The target was a phage associated protein.

Target sequence: MNIQLQGHIVGVKKINGQIEGKSFDYCCLIVATPLDSSQGNALGSSTTEYDFGGSANFEQFRNAQFPIEANLNVEIVTTGKTQKLKVIGFQLVKKG

Starting binder sequence: SRRRREVRRKVRRLRRYLEEGDYERFDETIESVDYSELSARLQFYIDVLKKFAKFFVYGEDLGLGLSPEEAERFAIRVAFRLLRELLEAL

All structures and binding effects described here were computational predictions, not experimental measurements.

## Design 1: F44Y and K50Y

Introducing F44Y and K50Y loosened predicted binding. In the binder's third helix, Phe44 had rested against target Ile15, Gly17, Ile19 and Phe24; tyrosine kept only the isoleucines, perhaps because its hydroxyl suited this nonpolar patch poorly. Binder Tyr50 removed a positive charge near target Lys13 but only grazed Glu49. The starting sequence remained the working design.

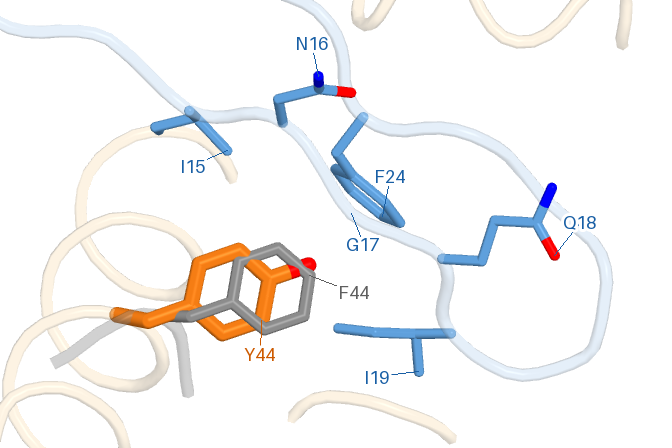
F44Y beside target Ile15, Gly17, Ile19 and Phe24, with the old side chain gray, the new one orange and target residues blue. Throughout, dashed lines are the polar contacts of just the one model drawn; the discussion ignores those that don't recur across predictions.

## Design 2: Y58P and F74Y

On evaluation, the Y58P and F74Y binder was predicted to bind more weakly than the working design. Binder Tyr58 had touched target Thr82 and made a backbone hydrogen bond to Thr79; proline, which lacks an amide hydrogen, scarcely reached Thr79. Binder Tyr74 added a hydrogen bond to the target's Ile19 backbone, apparently too little compensation. Neither substitution was kept.

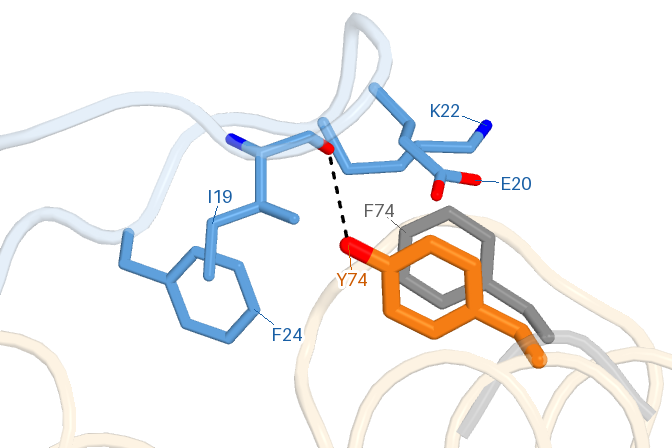
F74Y with target Ile19, Glu20, Lys22 and Phe24.

## Design 3: L66W and R77H

For modelled binding, L66W with R77H was detrimental, and both were dropped. Binder Trp66 lay against target Lys22 as leucine had, while neighboring binder Leu64 lost target Phe24. The salt bridge from binder Arg77 to target Glu20 became a hydrogen bond from histidine, a shorter, usually uncharged residue and plausibly a poorer partner for a carboxylate.

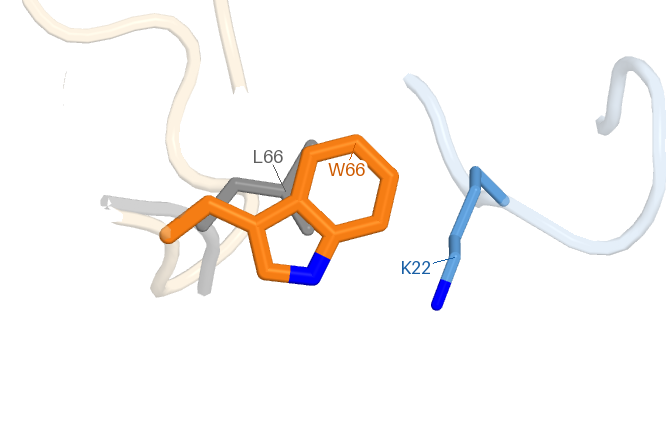
L66W near target Lys22, with the old binder laid onto the new pose.

## Design 4: K51F and D61N

The computed verdict on K51F with D61N was unfavorable. Binder Lys51 had touched target Ile15 and Tyr26 and paired with Asp51; phenylalanine lay against Phe24 and Tyr26 instead. Binder position 61 made no lasting contact in either form. The backbone hydrogen bond from binder Leu62 to target Tyr26 disappeared, suggesting that one or both substitutions disturbed the loop. The working design stood.

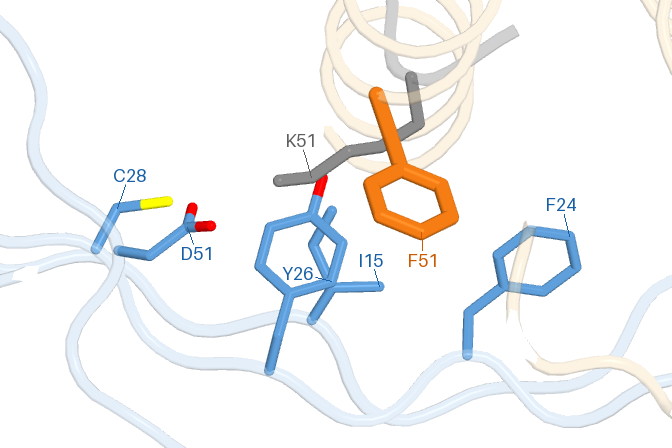
K51F among target Ile15, Phe24, Tyr26 and Asp51.

## Design 5: K51Q and R77V

In the modelled complex, the K51Q and R77V variant bound far less favorably than the working design and was discarded. Binder Lys51 and Arg77 had formed salt bridges with target Asp51 and Glu20, respectively, which neutral replacements could not reproduce. No reliable binding arrangement emerged, however, so contacts could not show which substitution mattered.

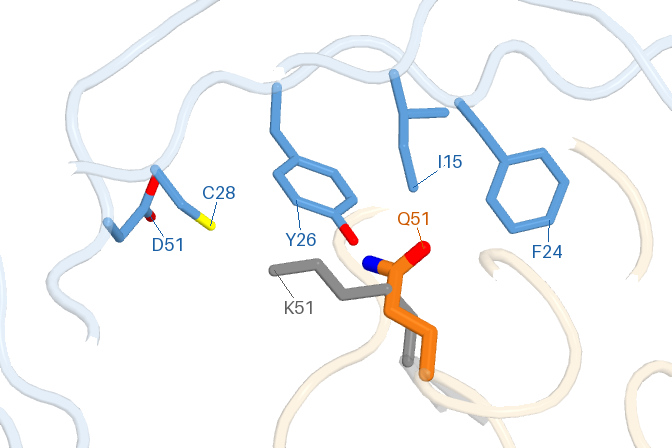
K51Q with target Ile15, Phe24, Tyr26 and Asp51.

## Design 6: K51Q and Y58F

Introducing K51Q with Y58F tightened predicted binding. Binder Phe58 gave up the backbone hydrogen bond to target Thr79 but settled across Val77, Thr79, Thr82, Gln83 and Lys84. Removing the hydroxyl may have let the ring fit the nonpolar portions of these residues more closely. Binder Gln51 kept only target Tyr26, while binder Glu60 gained a salt bridge with target Lys86. The charge at binder position 51 thus appeared dispensable, and both substitutions entered the working design.

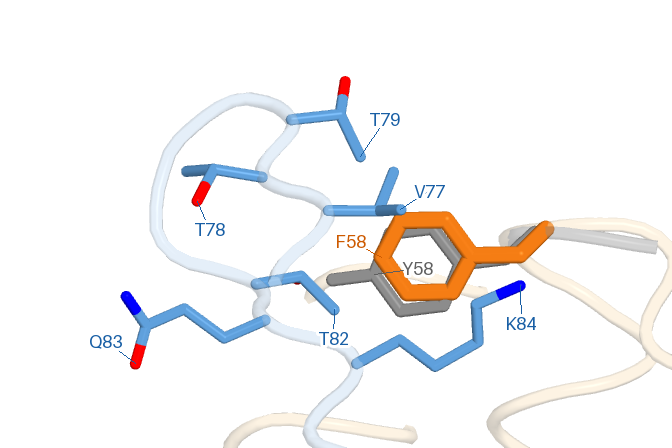
Y58F with target Val77, Thr79, Thr82, Gln83 and Lys84, the old binder superimposed on the new pose.

## Design 7: Y35Q and P68K

The binder carrying Y35Q and P68K was predicted to bind more strongly, and it became the working design. Binder Tyr35, in a loop, had hydrogen-bonded to target Lys13, which glutamine only brushed. Position 68, in the binder's fourth helix, had no persistent target contact before or after. The contacts did not explain the gain.

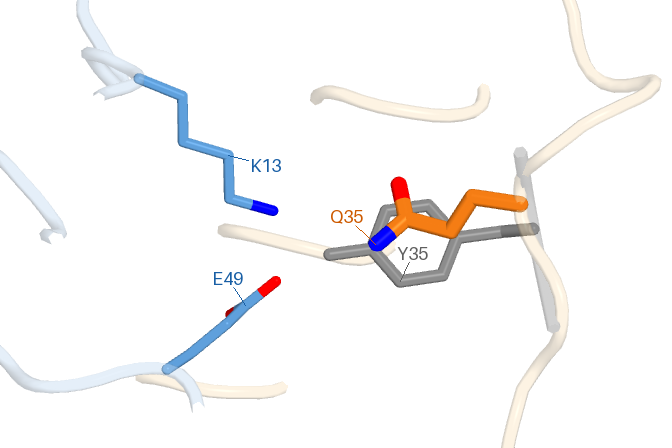
Y35Q near target Lys13 and Glu49.

## Design 8: V48M and F58Y

Together, V48M and F58Y were strongly detrimental to predicted binding. Binder Met48 added target Ile15 to valine's contacts with Ile19 and Phe24, but nearby binder Phe44 lost target Gly17. Binder Tyr58 retained only target Lys84 from phenylalanine's broad footprint. Crowding by methionine, the restored hydroxyl or both could have been responsible. Neither substitution was retained.

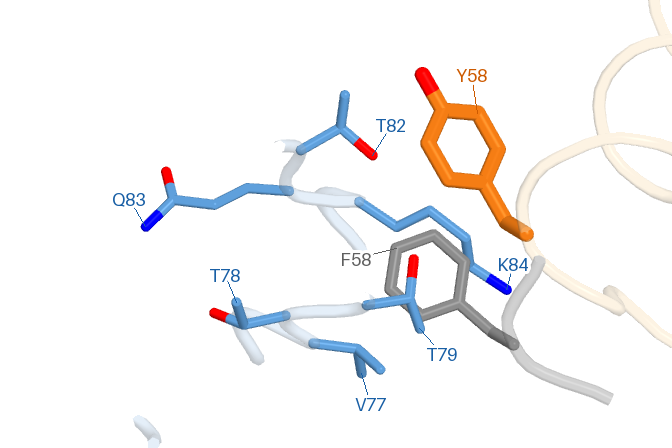
F58Y beside target Val77, Thr79, Thr82, Gln83 and Lys84.

## Design 9: D27H and L82I

For D27H with L82I, the predicted verdict was favorable. In the binder's second helix, His27 preserved aspartate's contact with target Thr82 and added a hydrogen bond to it. Nearby, binder Glu24 gained a hydrogen bond to target Thr79 and contact with Lys81. Binder Ile82 largely withdrew from target Ile19, so firmer engagement of the second helix seemed the likelier explanation, although the substitutions were not tested separately. Both were carried forward.

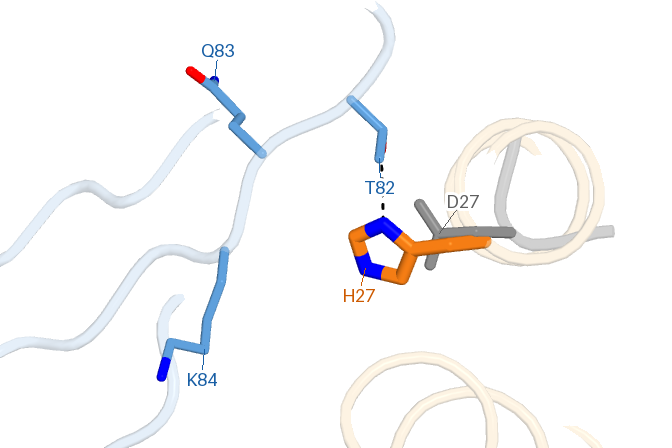
D27H with target Thr82, Gln83 and Lys84.

## Design 10: E24D and H27K

When modelled, the E24D and H27K variant bound about as favorably as the working design, which stayed unchanged. The shorter binder Asp24 lost target Thr79 but formed a salt bridge with Lys81. Binder Lys27 still hydrogen-bonded to target Thr82, trading histidine's packing for a hydrogen bond to the Gln83 backbone. These exchanges apparently balanced.

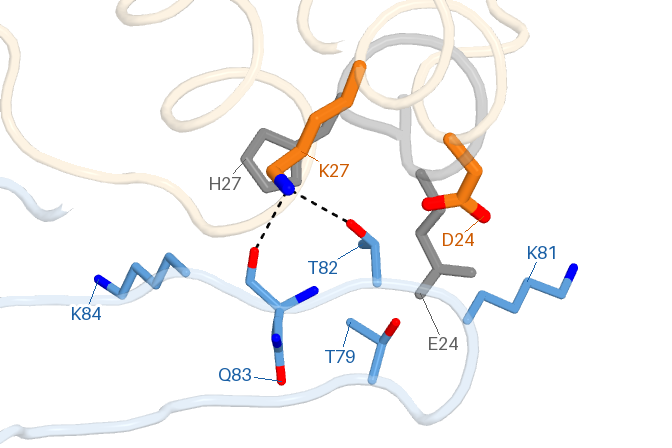
E24D and H27K with target Thr79, Lys81, Thr82 and Gln83.

## Design 11: F52Q and F58Y

Introducing F52Q and F58Y made predicted binding much looser, and both were set aside. Binder Gln52 nearly lost the contact that phenylalanine had made with target Phe24. Binder Tyr58 kept most of its packing and hydrogen-bonded to target Thr82 and Gln83, while binder Glu24 lost its bond to target Thr79. The new hydrogen bonds may not have repaid the lost aromatic contact or the cost of removing water from polar groups.

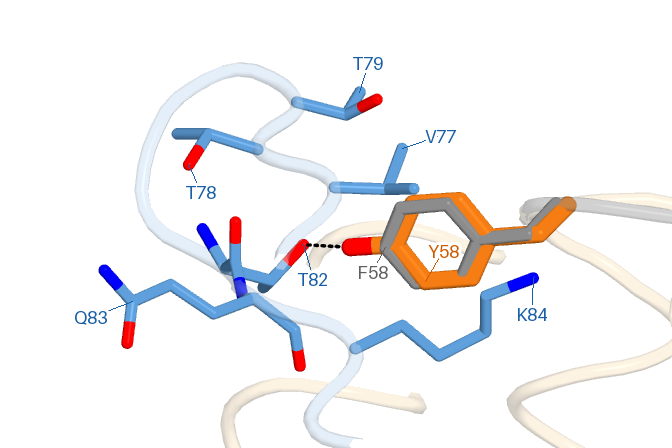
F58Y among target Val77, Thr79, Thr82, Gln83 and Lys84.

## Design 12: Q51A and F58L

For computed binding, Q51A with F58L was highly detrimental. Binder Ala51 still touched target Tyr26, but binder Leu58 reached only target Thr82 and Lys84. Binder Glu24 and His27 also lost their hydrogen bonds to the same target loop. A branched side chain possibly could not replace the flat ring, though alanine may have contributed. The working design was retained.

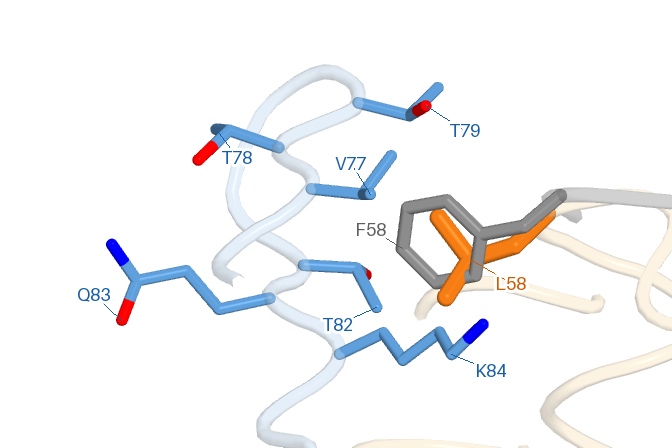
F58L with target Val77, Thr79, Thr82, Gln83 and Lys84.

## Design 13: V48A and F52W

On evaluation, the V48A and F52W binder was expected to bind far more weakly and was not adopted. Binder Ala48 kept target Phe24 but no longer reached Ile19, while the larger binder Trp52 touched target Lys22 as well as Phe24. Hydrogen bonds from binder Glu24 and His27 were lost too, suggesting that redistributing bulk along the third helix altered the wider fit.

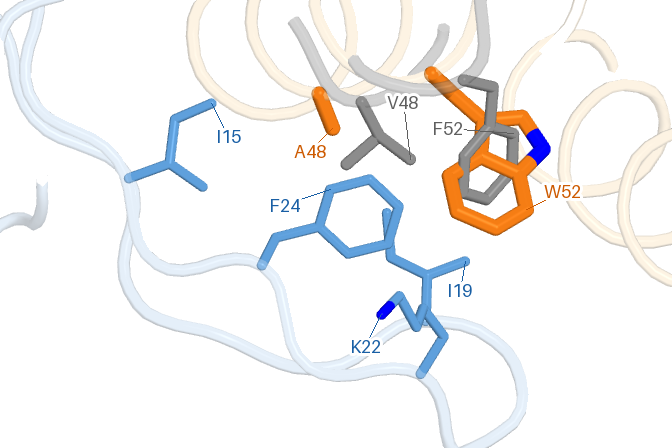
V48A and F52W beside target Ile15, Ile19, Lys22 and Phe24.

## Design 14: E60Q and R81F

The predicted verdict on E60Q with R81F was roughly neutral, leaving the working design in place. Binder Glu60 had paired with target Lys84 and Lys86 but sat near negatively charged Asp51; glutamine hydrogen-bonded to Asp51 and Lys84 instead. Binder Phe81 lost arginine's salt bridge to target Glu20 and found no stable partner. Relief of repulsion may have offset the lost ion pairs.

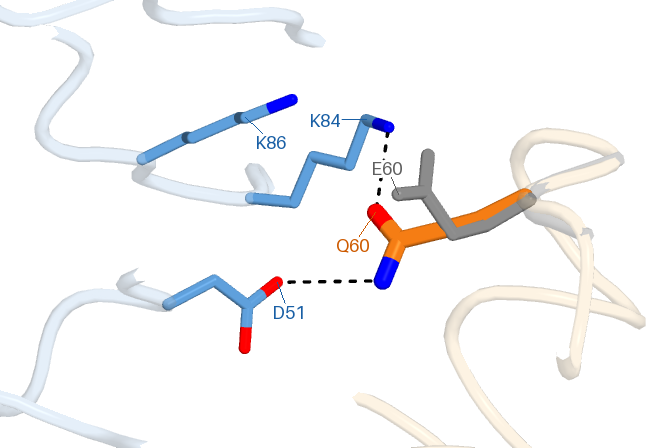
E60Q with target Asp51, Lys84 and Lys86.

## Design 15: D47S and R81Q

In the computed complex, the D47S and R81Q variant bound less favorably than the working design. Binder Ser47 stayed against target Ile15 and avoided aspartate's repulsion with Glu49, but lost the salt bridge to Lys13. Binder Gln81 hardly met target Glu20, arginine's former partner. Here the lost charge pairing seemed to go uncompensated, and neither substitution was kept.

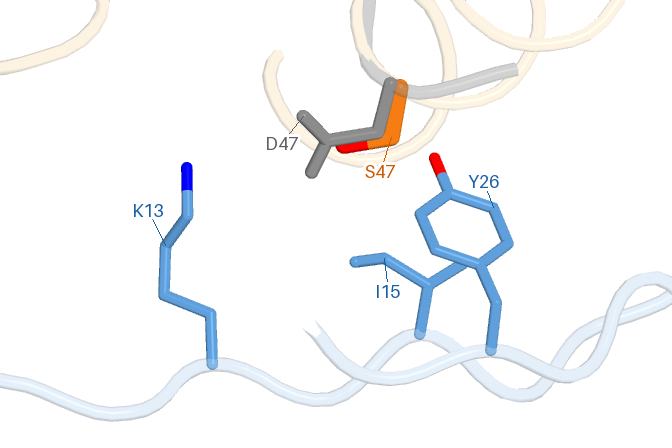
D47S near target Lys13, Ile15 and Tyr26.

## Design 16: K50R and L66F

Introducing K50R and L66F gave looser predicted binding, so both were dropped. Binder Arg50 kept lysine's salt bridge to target Glu49 and added packing there, but remained near positively charged Lys13. Binder Phe66 touched target Lys22 as leucine had. Although binder Phe44 lost target Asn16, the contacts offered no clear explanation.

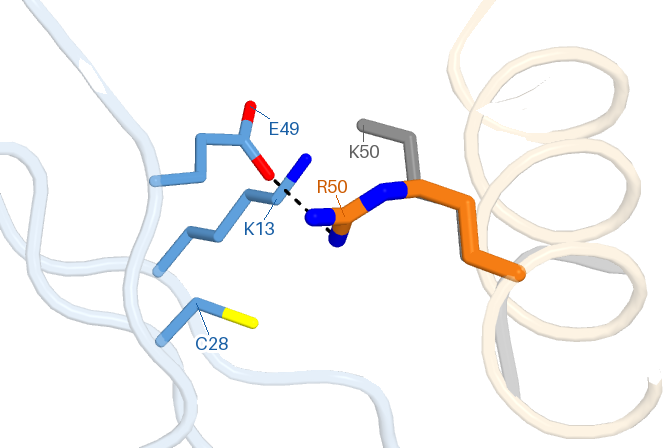
K50R with target Lys13, Cys28 and Glu49.

## The final design

Design 9 was the best overall. It carried D27H, Y35Q, K51Q, Y58F, P68K and L82I, and was predicted to bind far better than the starting binder, with a confidently modelled interface.

Final sequence: SRRRREVRRKVRRLRRYLEEGDYERFHETIESVDQSELSARLQFYIDVLKQFAKFFVFGEDLGLGLSKEEAERFAIRVAFRILRELLEAL

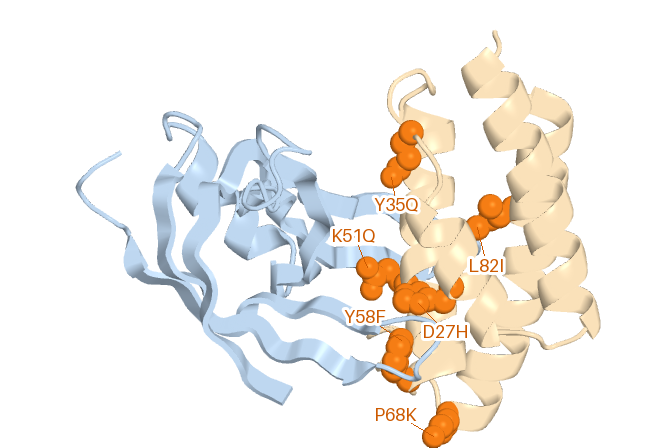
The final complex, with the target pale blue, the binder pale orange and side chains that differ from the start as orange spheres.

## What the predictions favored

The predictions favored closely fitted nonpolar side chains along the binder's third helix: Phe44, Val48 and Phe52 over the target patch formed by Ile15, Ile19 and Phe24, and Phe58 across target Val77, Thr79 and Thr82 through Lys84. Binder Leu64, Phe74 and Val78 extended the first patch, and neutral Gln51 sufficed against target Tyr26.

Around this core, they favored complementary polar groups. Binder positions 24 and 27 accepted alternative polar partners for the target loop around Lys81 and Thr82. Binder Asp47, Lys50, Lys54 and Arg77 paired with target Lys13, Glu49, Asp51 and Glu20, respectively, whereas the charges at binder positions 60 and 81 could be given up together.

Because substitutions came in pairs, individual preferences remained inferences. On that evidence, the binder changes to avoid were a hydroxyl on the ring at 44 or 58, loss of the ring at 52 or 58, resizing Val48, bulkier aromatics at 52 or 66, and removal of the charge at 47 or 77.